Student: The binder covers a surface of strands and loops on a DRBM domain-containing protein from Sistotremastrum.

The target sequence: MPGQTEWQRFQALIRAHQFQTDDYLNKLNELAQQNHINLTWNDTSDGPSHDKLWQSYPTVGGEALGKFLQAAANRQAARGLSAREVYSQIRGL

The starting design, an 86-residue minibinder: MSSSEEEREFEFSQRFIRLARRMLKVLEEISSEEQRIETFKAILRLLRNMIKKFPKSVADEVIKEIKDFVRDDPILSEELEKFLKQ

The predicted pose of the binder on its target:
Amino acid sequence: MPGQTEWQRFQALIRAHQFQTDDYLNKLNELAQQNHINLTWNDTSDGPSHDKLWQSYPTVGGEALGKFLQAAANRQAARGLSAREVYSQIRGL
Amino acid sequence: MSSSEEEREFEFSQRFIRLARRMLKVLEEISSEEQRIETFKAILRLLRNMIKKFPKSVADEVIKEIKDFVRDDPILSEELEKFLKQ
Repeated sequence: MPGQTEWQRFQALIRAHQFQTDDYLNKLNELAQQNHINLTWNDTSDGPSHDKLWQSYPTVGGEALGKFLQAAANRQAARGLSAREVYSQIRGL
Repeated sequence: MSSSEEEREFEFSQRFIRLARRMLKVLEEISSEEQRIETFKAILRLLRNMIKKFPKSVADEVIKEIKDFVRDDPILSEELEKFLKQ
């Protein structure tokens, strides 16, 4: 639709696609790729290697979406929690 | 509490303080004031959920860090006061 941002387009796609598994990170990445949405994950960490704390949030079409920031003990877990937050909020769960 | 346990508690609290600072630093990447306020609220909710699992001393230190971060920002200071009343 004219005038929509990539984030607005991605929200509409998420509303239209009920995920059948709880693999939200892989499912969002797949949905974005299939629809030519530029989805990236901003990861940072702190702490010693055996005790790192990670945080992650998405950027869609250049729009940093810090409201989906999540934290976990490893990178993939932080991304997974952030992806779950995106899916849950957009679908009203 | 043993001296070894006190050292672990101190290291643990410092780790969460550093995490809180890193979360707040995300706000520097947000150009929209509306998005910045929404991101700040999300950070507060995330920190509250994490702090529930930890000693009050850690919670107080994290809250102090947030207060210091927003000291000169009246909009975010108001949001913090609203949040703390919940």

What does that surface offer?

Tutor: The target presents acidic Asp46 and Asp51, hydrophobic Leu53, Tyr57 and Leu69, and basic Lys67, mainly to the binder's first two helices. All structures and outcomes here are computed, not measured, with effects inferred by comparing modelled interfaces. Each variant is judged against the parent, the best design so far.

Student: Take arginine 22 to glutamate with glutamate 38 to leucine. In the first helix, Arg22 touches the target's Thr44, hydrogen-bonds to Ser45 and Gln55, and forms a salt bridge with Asp46. In the second, Glu38 grazes the target's Lys67. How does predicted affinity compare?

Tutor: It falls far short of the parent, with no reliable bound structure. Glutamate may repel Asp46, but either change could be responsible.

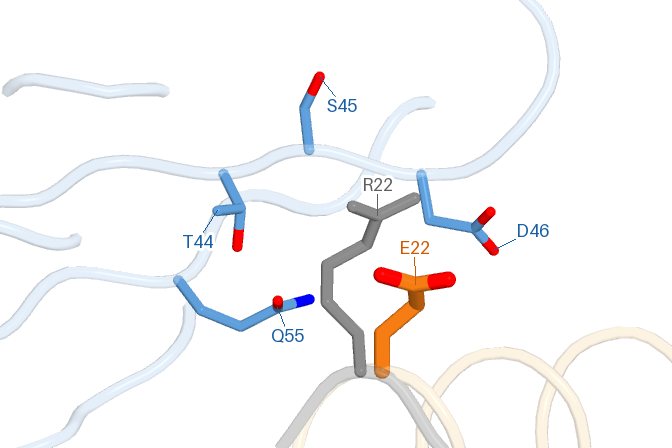
Arginine 22 to glutamate near the target's Thr44, Ser45, Asp46 and Gln55, with the old side chain gray, the new orange and target residues blue. Only one of the repeated predictions is pictured each time, with dashes for its possible hydrogen bonds; the text counts only contacts that most of the models share.

Student: Is glutamate 38 to tyrosine, at that glancing contact, a help or a hindrance?

Tutor: A large predicted hindrance, and the binder's placement becomes uncertain. Perhaps the ring is too bulky beside Lys67.

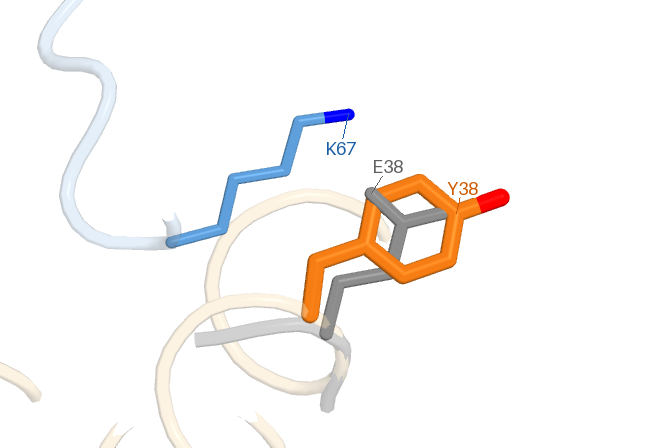
Glutamate 38 to tyrosine beside the target's Lys67.

Student: Arg15, in the first helix, lies against the target's Leu53 and pairs with its Asp51. Does arginine 15 to tryptophan tighten or loosen binding?

Tutor: It loosens greatly in the prediction, leaving no trustworthy arrangement. Tryptophan cannot make a salt bridge, which probably matters on this acidic loop.

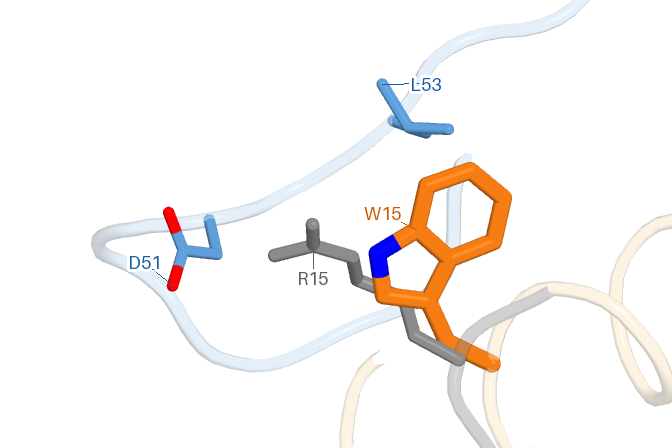
Arginine 15 to tryptophan near the target's Asp51 and Leu53.

Student: How does glutamate 29 to tryptophan with isoleucine 43 to valine compare? Glu29, in the first helix, skims the target's Tyr57 and Ala64; Ile43, in the second, rests on its Leu69.

Tutor: Predicted affinity is much lower. Trp29 still only skims its neighbours, while Val43 hardly reaches Leu69. Lost hydrophobic packing may contribute, though the changes are not separated.

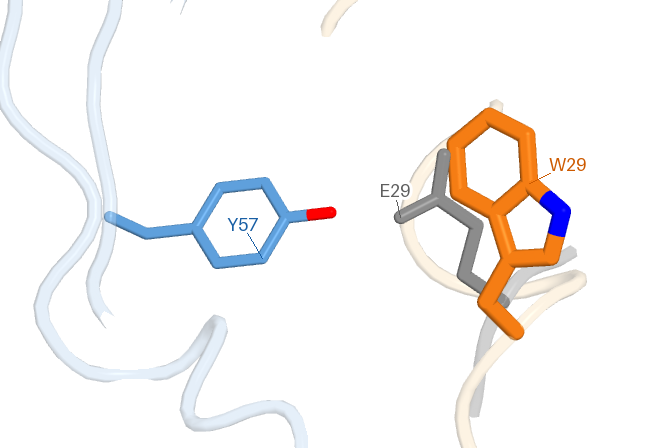
Glutamate 29 to tryptophan beside the target's Tyr57.

Student: What is the verdict on glutamate 38 to lysine, again at the edge of the target's Lys67?

Tutor: A major hindrance, as modelled, with no dependable structure for the complex. The neighbouring positive charges may repel.

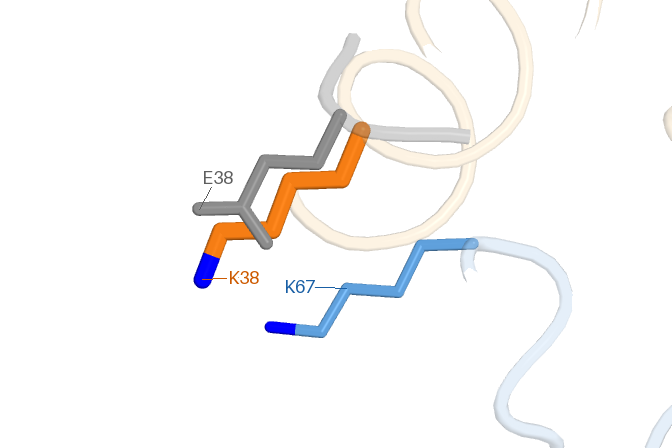
Glutamate 38 to lysine beside the target's Lys67.

Student: Leu19, in the first helix, sits on the target's Leu53, and Arg22 spans its Thr44, Ser45, Asp46 and Gln55. Is binding tighter or looser with leucine 19 to isoleucine and arginine 22 to glutamine?

Tutor: Much tighter, by the prediction, so this becomes the parent. Ile19 stays on Leu53. Gln22 gives up Thr44 and the Asp46 salt bridge, but the hydrogen bonds to Ser45's backbone and Gln55 survive, and the binder's Val26 gains contact with the target's Leu69. A shorter, neutral side chain may fit these strands better, though neither change can be credited alone.

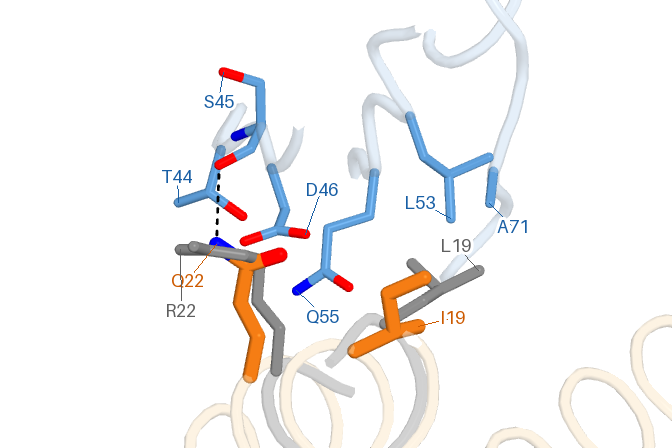
Arginine 22 to glutamine and leucine 19 to isoleucine, with the target's Thr44, Ser45, Asp46, Leu53, Gln55 and Ala71.

Student: Ile30, in the loop after the first helix, touches the target's Ala64. How does isoleucine 30 to valine compare?

Tutor: It outperforms the parent in predicted affinity and replaces it. Val30 keeps Ala64. Farther away, Ile19 reaches the target's Asp46, and Arg15 gains a salt bridge and a hydrogen bond there, while Gln22's packing against Gln55 and Val26's against Leu69 lapse. The smaller side chain may let the helix settle differently.

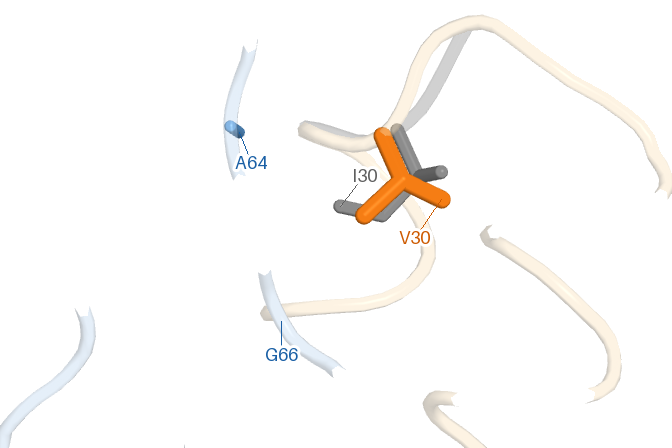
Isoleucine 30 to valine near the target's Ala64 and Gly66.

Student: Arg18, in the first helix, also pairs with the target's Asp46. Does arginine 18 to tyrosine help or hinder?

Tutor: It hinders predicted binding severely. Tyr18 lies against Asp46 without a salt bridge, Arg15 loses its bonds to that aspartate, and Gln22 its bond to Ser45. The arginine seems to support a whole polar network.

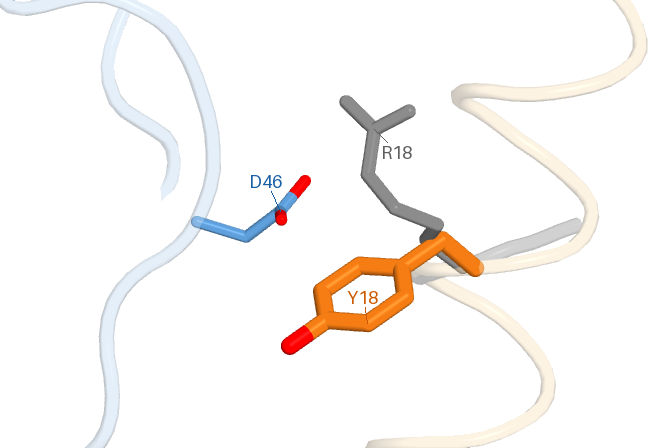
Arginine 18 to tyrosine beside the target's Asp46.

Student: Glu29 brushes the target's Tyr57 and Ala64, and Glu38 now rests on its Lys67. Does glutamate 29 to proline with glutamate 38 to leucine tighten or loosen binding?

Tutor: The model has it loosening sharply. Pro29 meets Ala64, Leu38 stays on Lys67, and Val26 regains Leu69, so contacts explain little. Proline may distort the helix end, or leucine may be at fault.

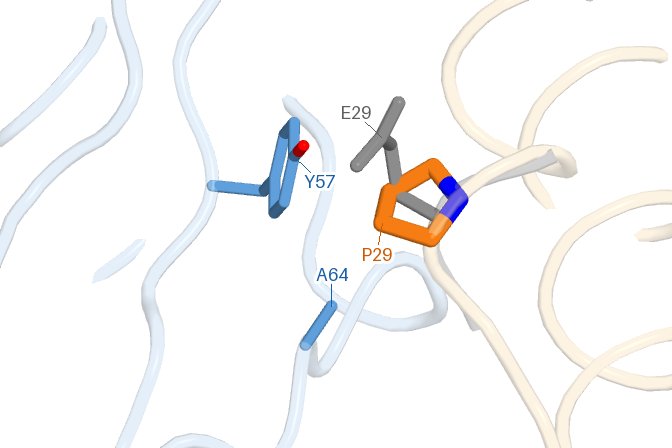
Glutamate 29 to proline near the target's Tyr57 and Ala64.

Student: Lys25, in the first helix, has no lasting contact with the target. How does lysine 25 to alanine compare?

Tutor: It closely matches the parent in predicted affinity and is not kept. Ala25 is also out of contact, which probably explains that, although Ile19's backbone gains a hydrogen bond to the target's Gln55.

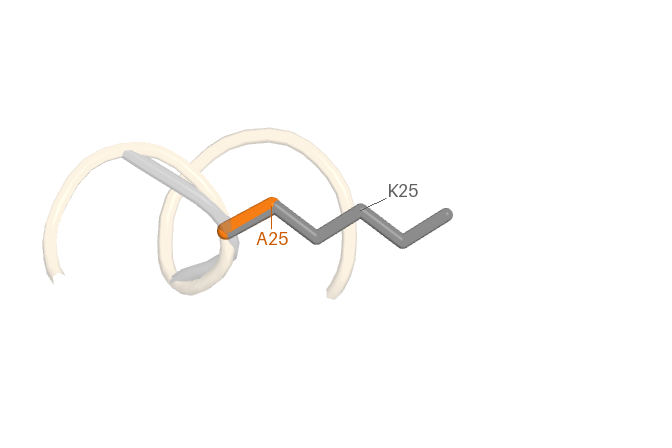
Lysine 25 to alanine, with no target residue close enough to draw.

Student: Met23, in the same helix, lies across the target's Gln55 and Leu69. What is the verdict on methionine 23 to isoleucine?

Tutor: A large hindrance to predicted binding. Ile23 keeps Gln55 but misses Leu69. Arg18 gains packing against Asp46, while Arg15 loses its bonds there. Methionine's flexible reach probably fills a gap that branched isoleucine cannot.

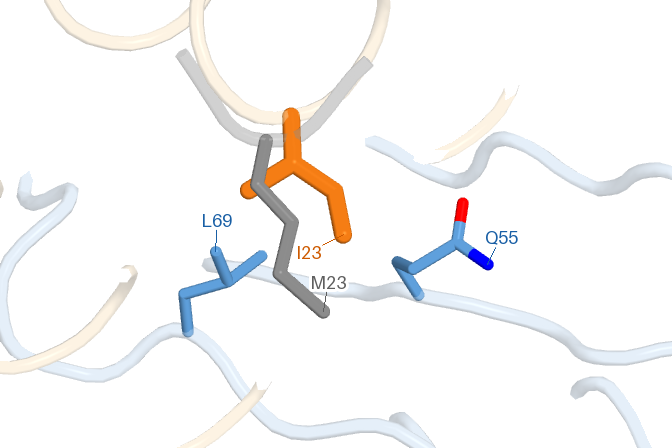
Methionine 23 to isoleucine near the target's Gln55 and Leu69.

Student: With glutamate 38 to aspartate, where the side chain leans on the target's Lys67, is binding tightened or loosened?

Tutor: Seemingly neither, in the prediction, so the parent stays. Asp38 keeps the contact and adds a salt bridge, but water may compete with such a pair at the rim.

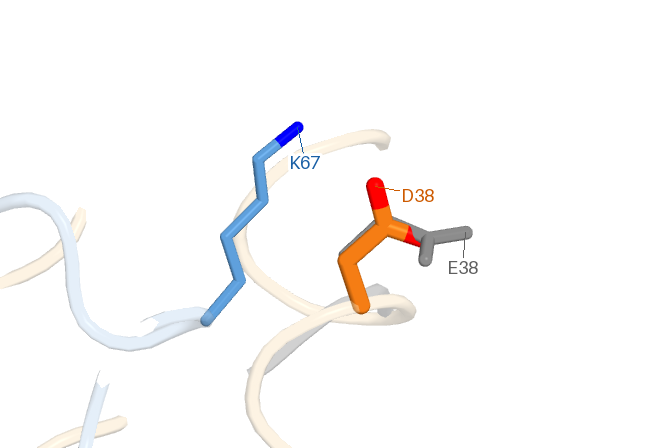
Glutamate 38 to aspartate beside the target's Lys67.

Student: Gln14, in the first helix, makes no regular contact, and Ala42, in the second, touches the target's Lys67. How does glutamine 14 to glutamate with alanine 42 to threonine compare?

Tutor: Predicted affinity is about level, and neither is kept. Glu14 stays clear of the target. Thr42 adds Leu69 and a hydrogen bond to Lys67's backbone, the binder's Gln35 bonds to the target's backbone at Gly66 and Lys67, and Val26 regains Leu69. The new bonds may merely replace bonds to water.

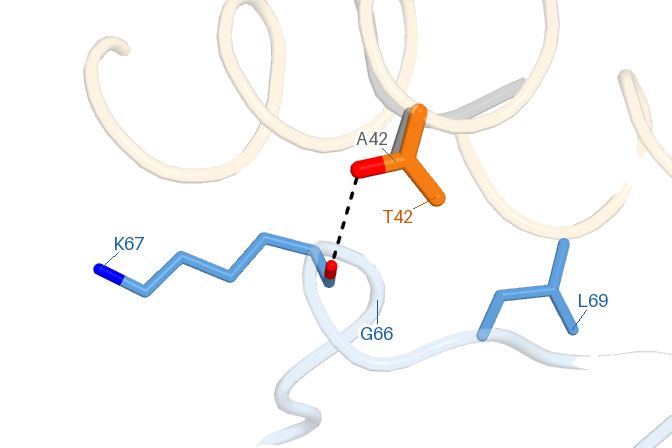
Alanine 42 to threonine near the target's Gly66, Lys67 and Leu69.

Student: Does glutamate 38 to alanine, at that same contact with the target's Lys67, help or hinder?

Tutor: Neither, really, as computed, and the parent stands. Ala38 still touches Lys67, suggesting that the negative charge is dispensable.

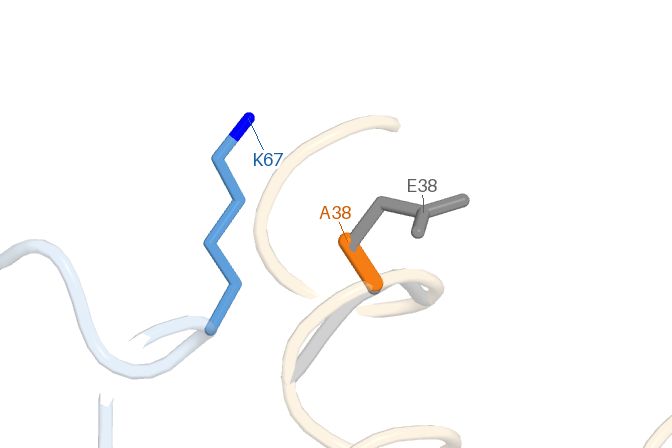
Glutamate 38 to alanine beside the target's Lys67.

Student: Met50, in the second helix, rests on the target's Leu53; Asp60, in the third, has no stable contact. Is binding tighter or looser with methionine 50 to glutamine and aspartate 60 to glutamate?

Tutor: Looser, by the look of the prediction. Gln50 still meets Leu53, Glu60 stays clear, and Val26 and Gln35 gain packing on Leu69 and Lys67 respectively. A polar amide may suit leucine poorly, though its effect is not isolated.

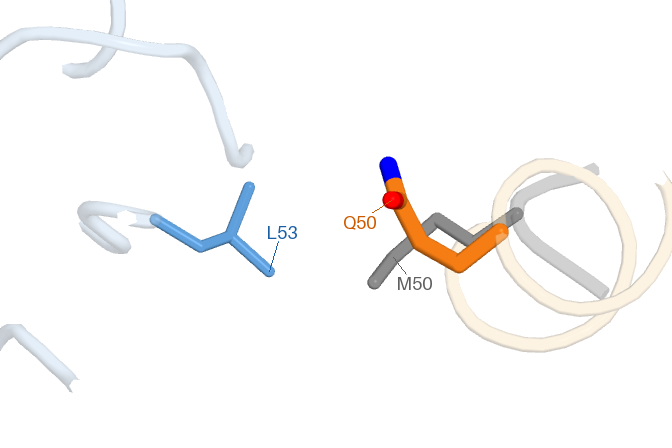
Methionine 50 to glutamine beside the target's Leu53.

Student: How does glutamate 38 to leucine with isoleucine 51 to valine compare? Glu38 touches the target's Lys67, while Ile51, in the second helix, makes no consistent contact.

Tutor: It trails the parent badly in predicted affinity. Leu38 keeps Lys67 and Val51 stays off the target, so contacts give no explanation. Every variant with Leu38 fares poorly, which casts suspicion on it, but it never appears alone.

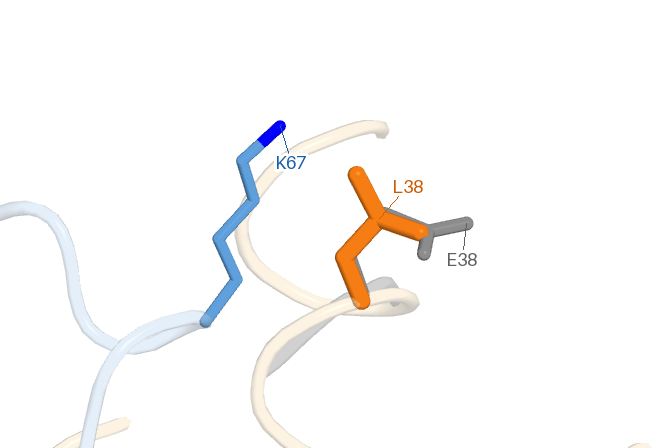
Glutamate 38 to leucine beside the target's Lys67.

Student: Which design is best overall?

Tutor: The one carrying leucine 19 to isoleucine, arginine 22 to glutamine and isoleucine 30 to valine. It is predicted to bind far better than the start, with a confidently modelled interface.

Its sequence: MSSSEEEREFEFSQRFIRIARQMLKVLEEVSSEEQRIETFKAILRLLRNMIKKFPKSVADEVIKEIKDFVRDDPILSEELEKFLKQ

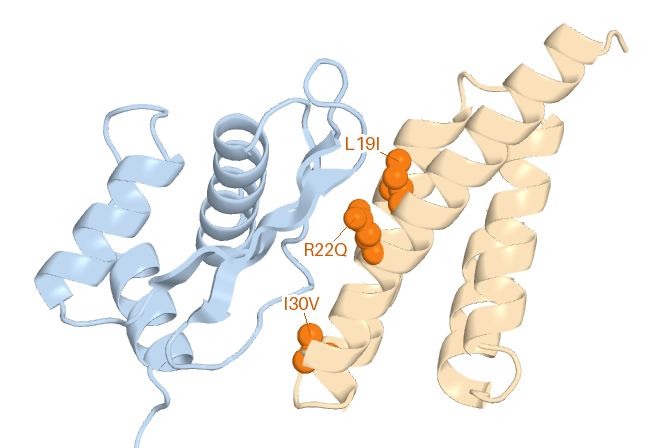
The final complex, with the target pale blue, the binder pale orange and side chains that differ from the start as orange spheres.

Student: What does this target want from a binder?

Tutor: The predictions favor arginines at binder positions 15 and 18, facing the target's Asp46 and Asp51, and glutamine at 22, bonding to Ser45 and Gln55, together with isoleucine at 19 on Leu53. They favor methionine at 23 reaching Leu69, probably methionine at 50 on Leu53, and compact valine at 30 against Ala64. Val26 on the target's Tyr57, Thr39 on Gly66 and Lys67, and Leu46 on Leu69 and Gln70 also carry the interface, though none is varied.

Beside Lys67, position 38 accepts glutamate, aspartate or alanine. The predictions argue against tyrosine, lysine and possibly leucine there, against aromatic replacements for the arginines at 15 and 18, and against isoleucine at 23.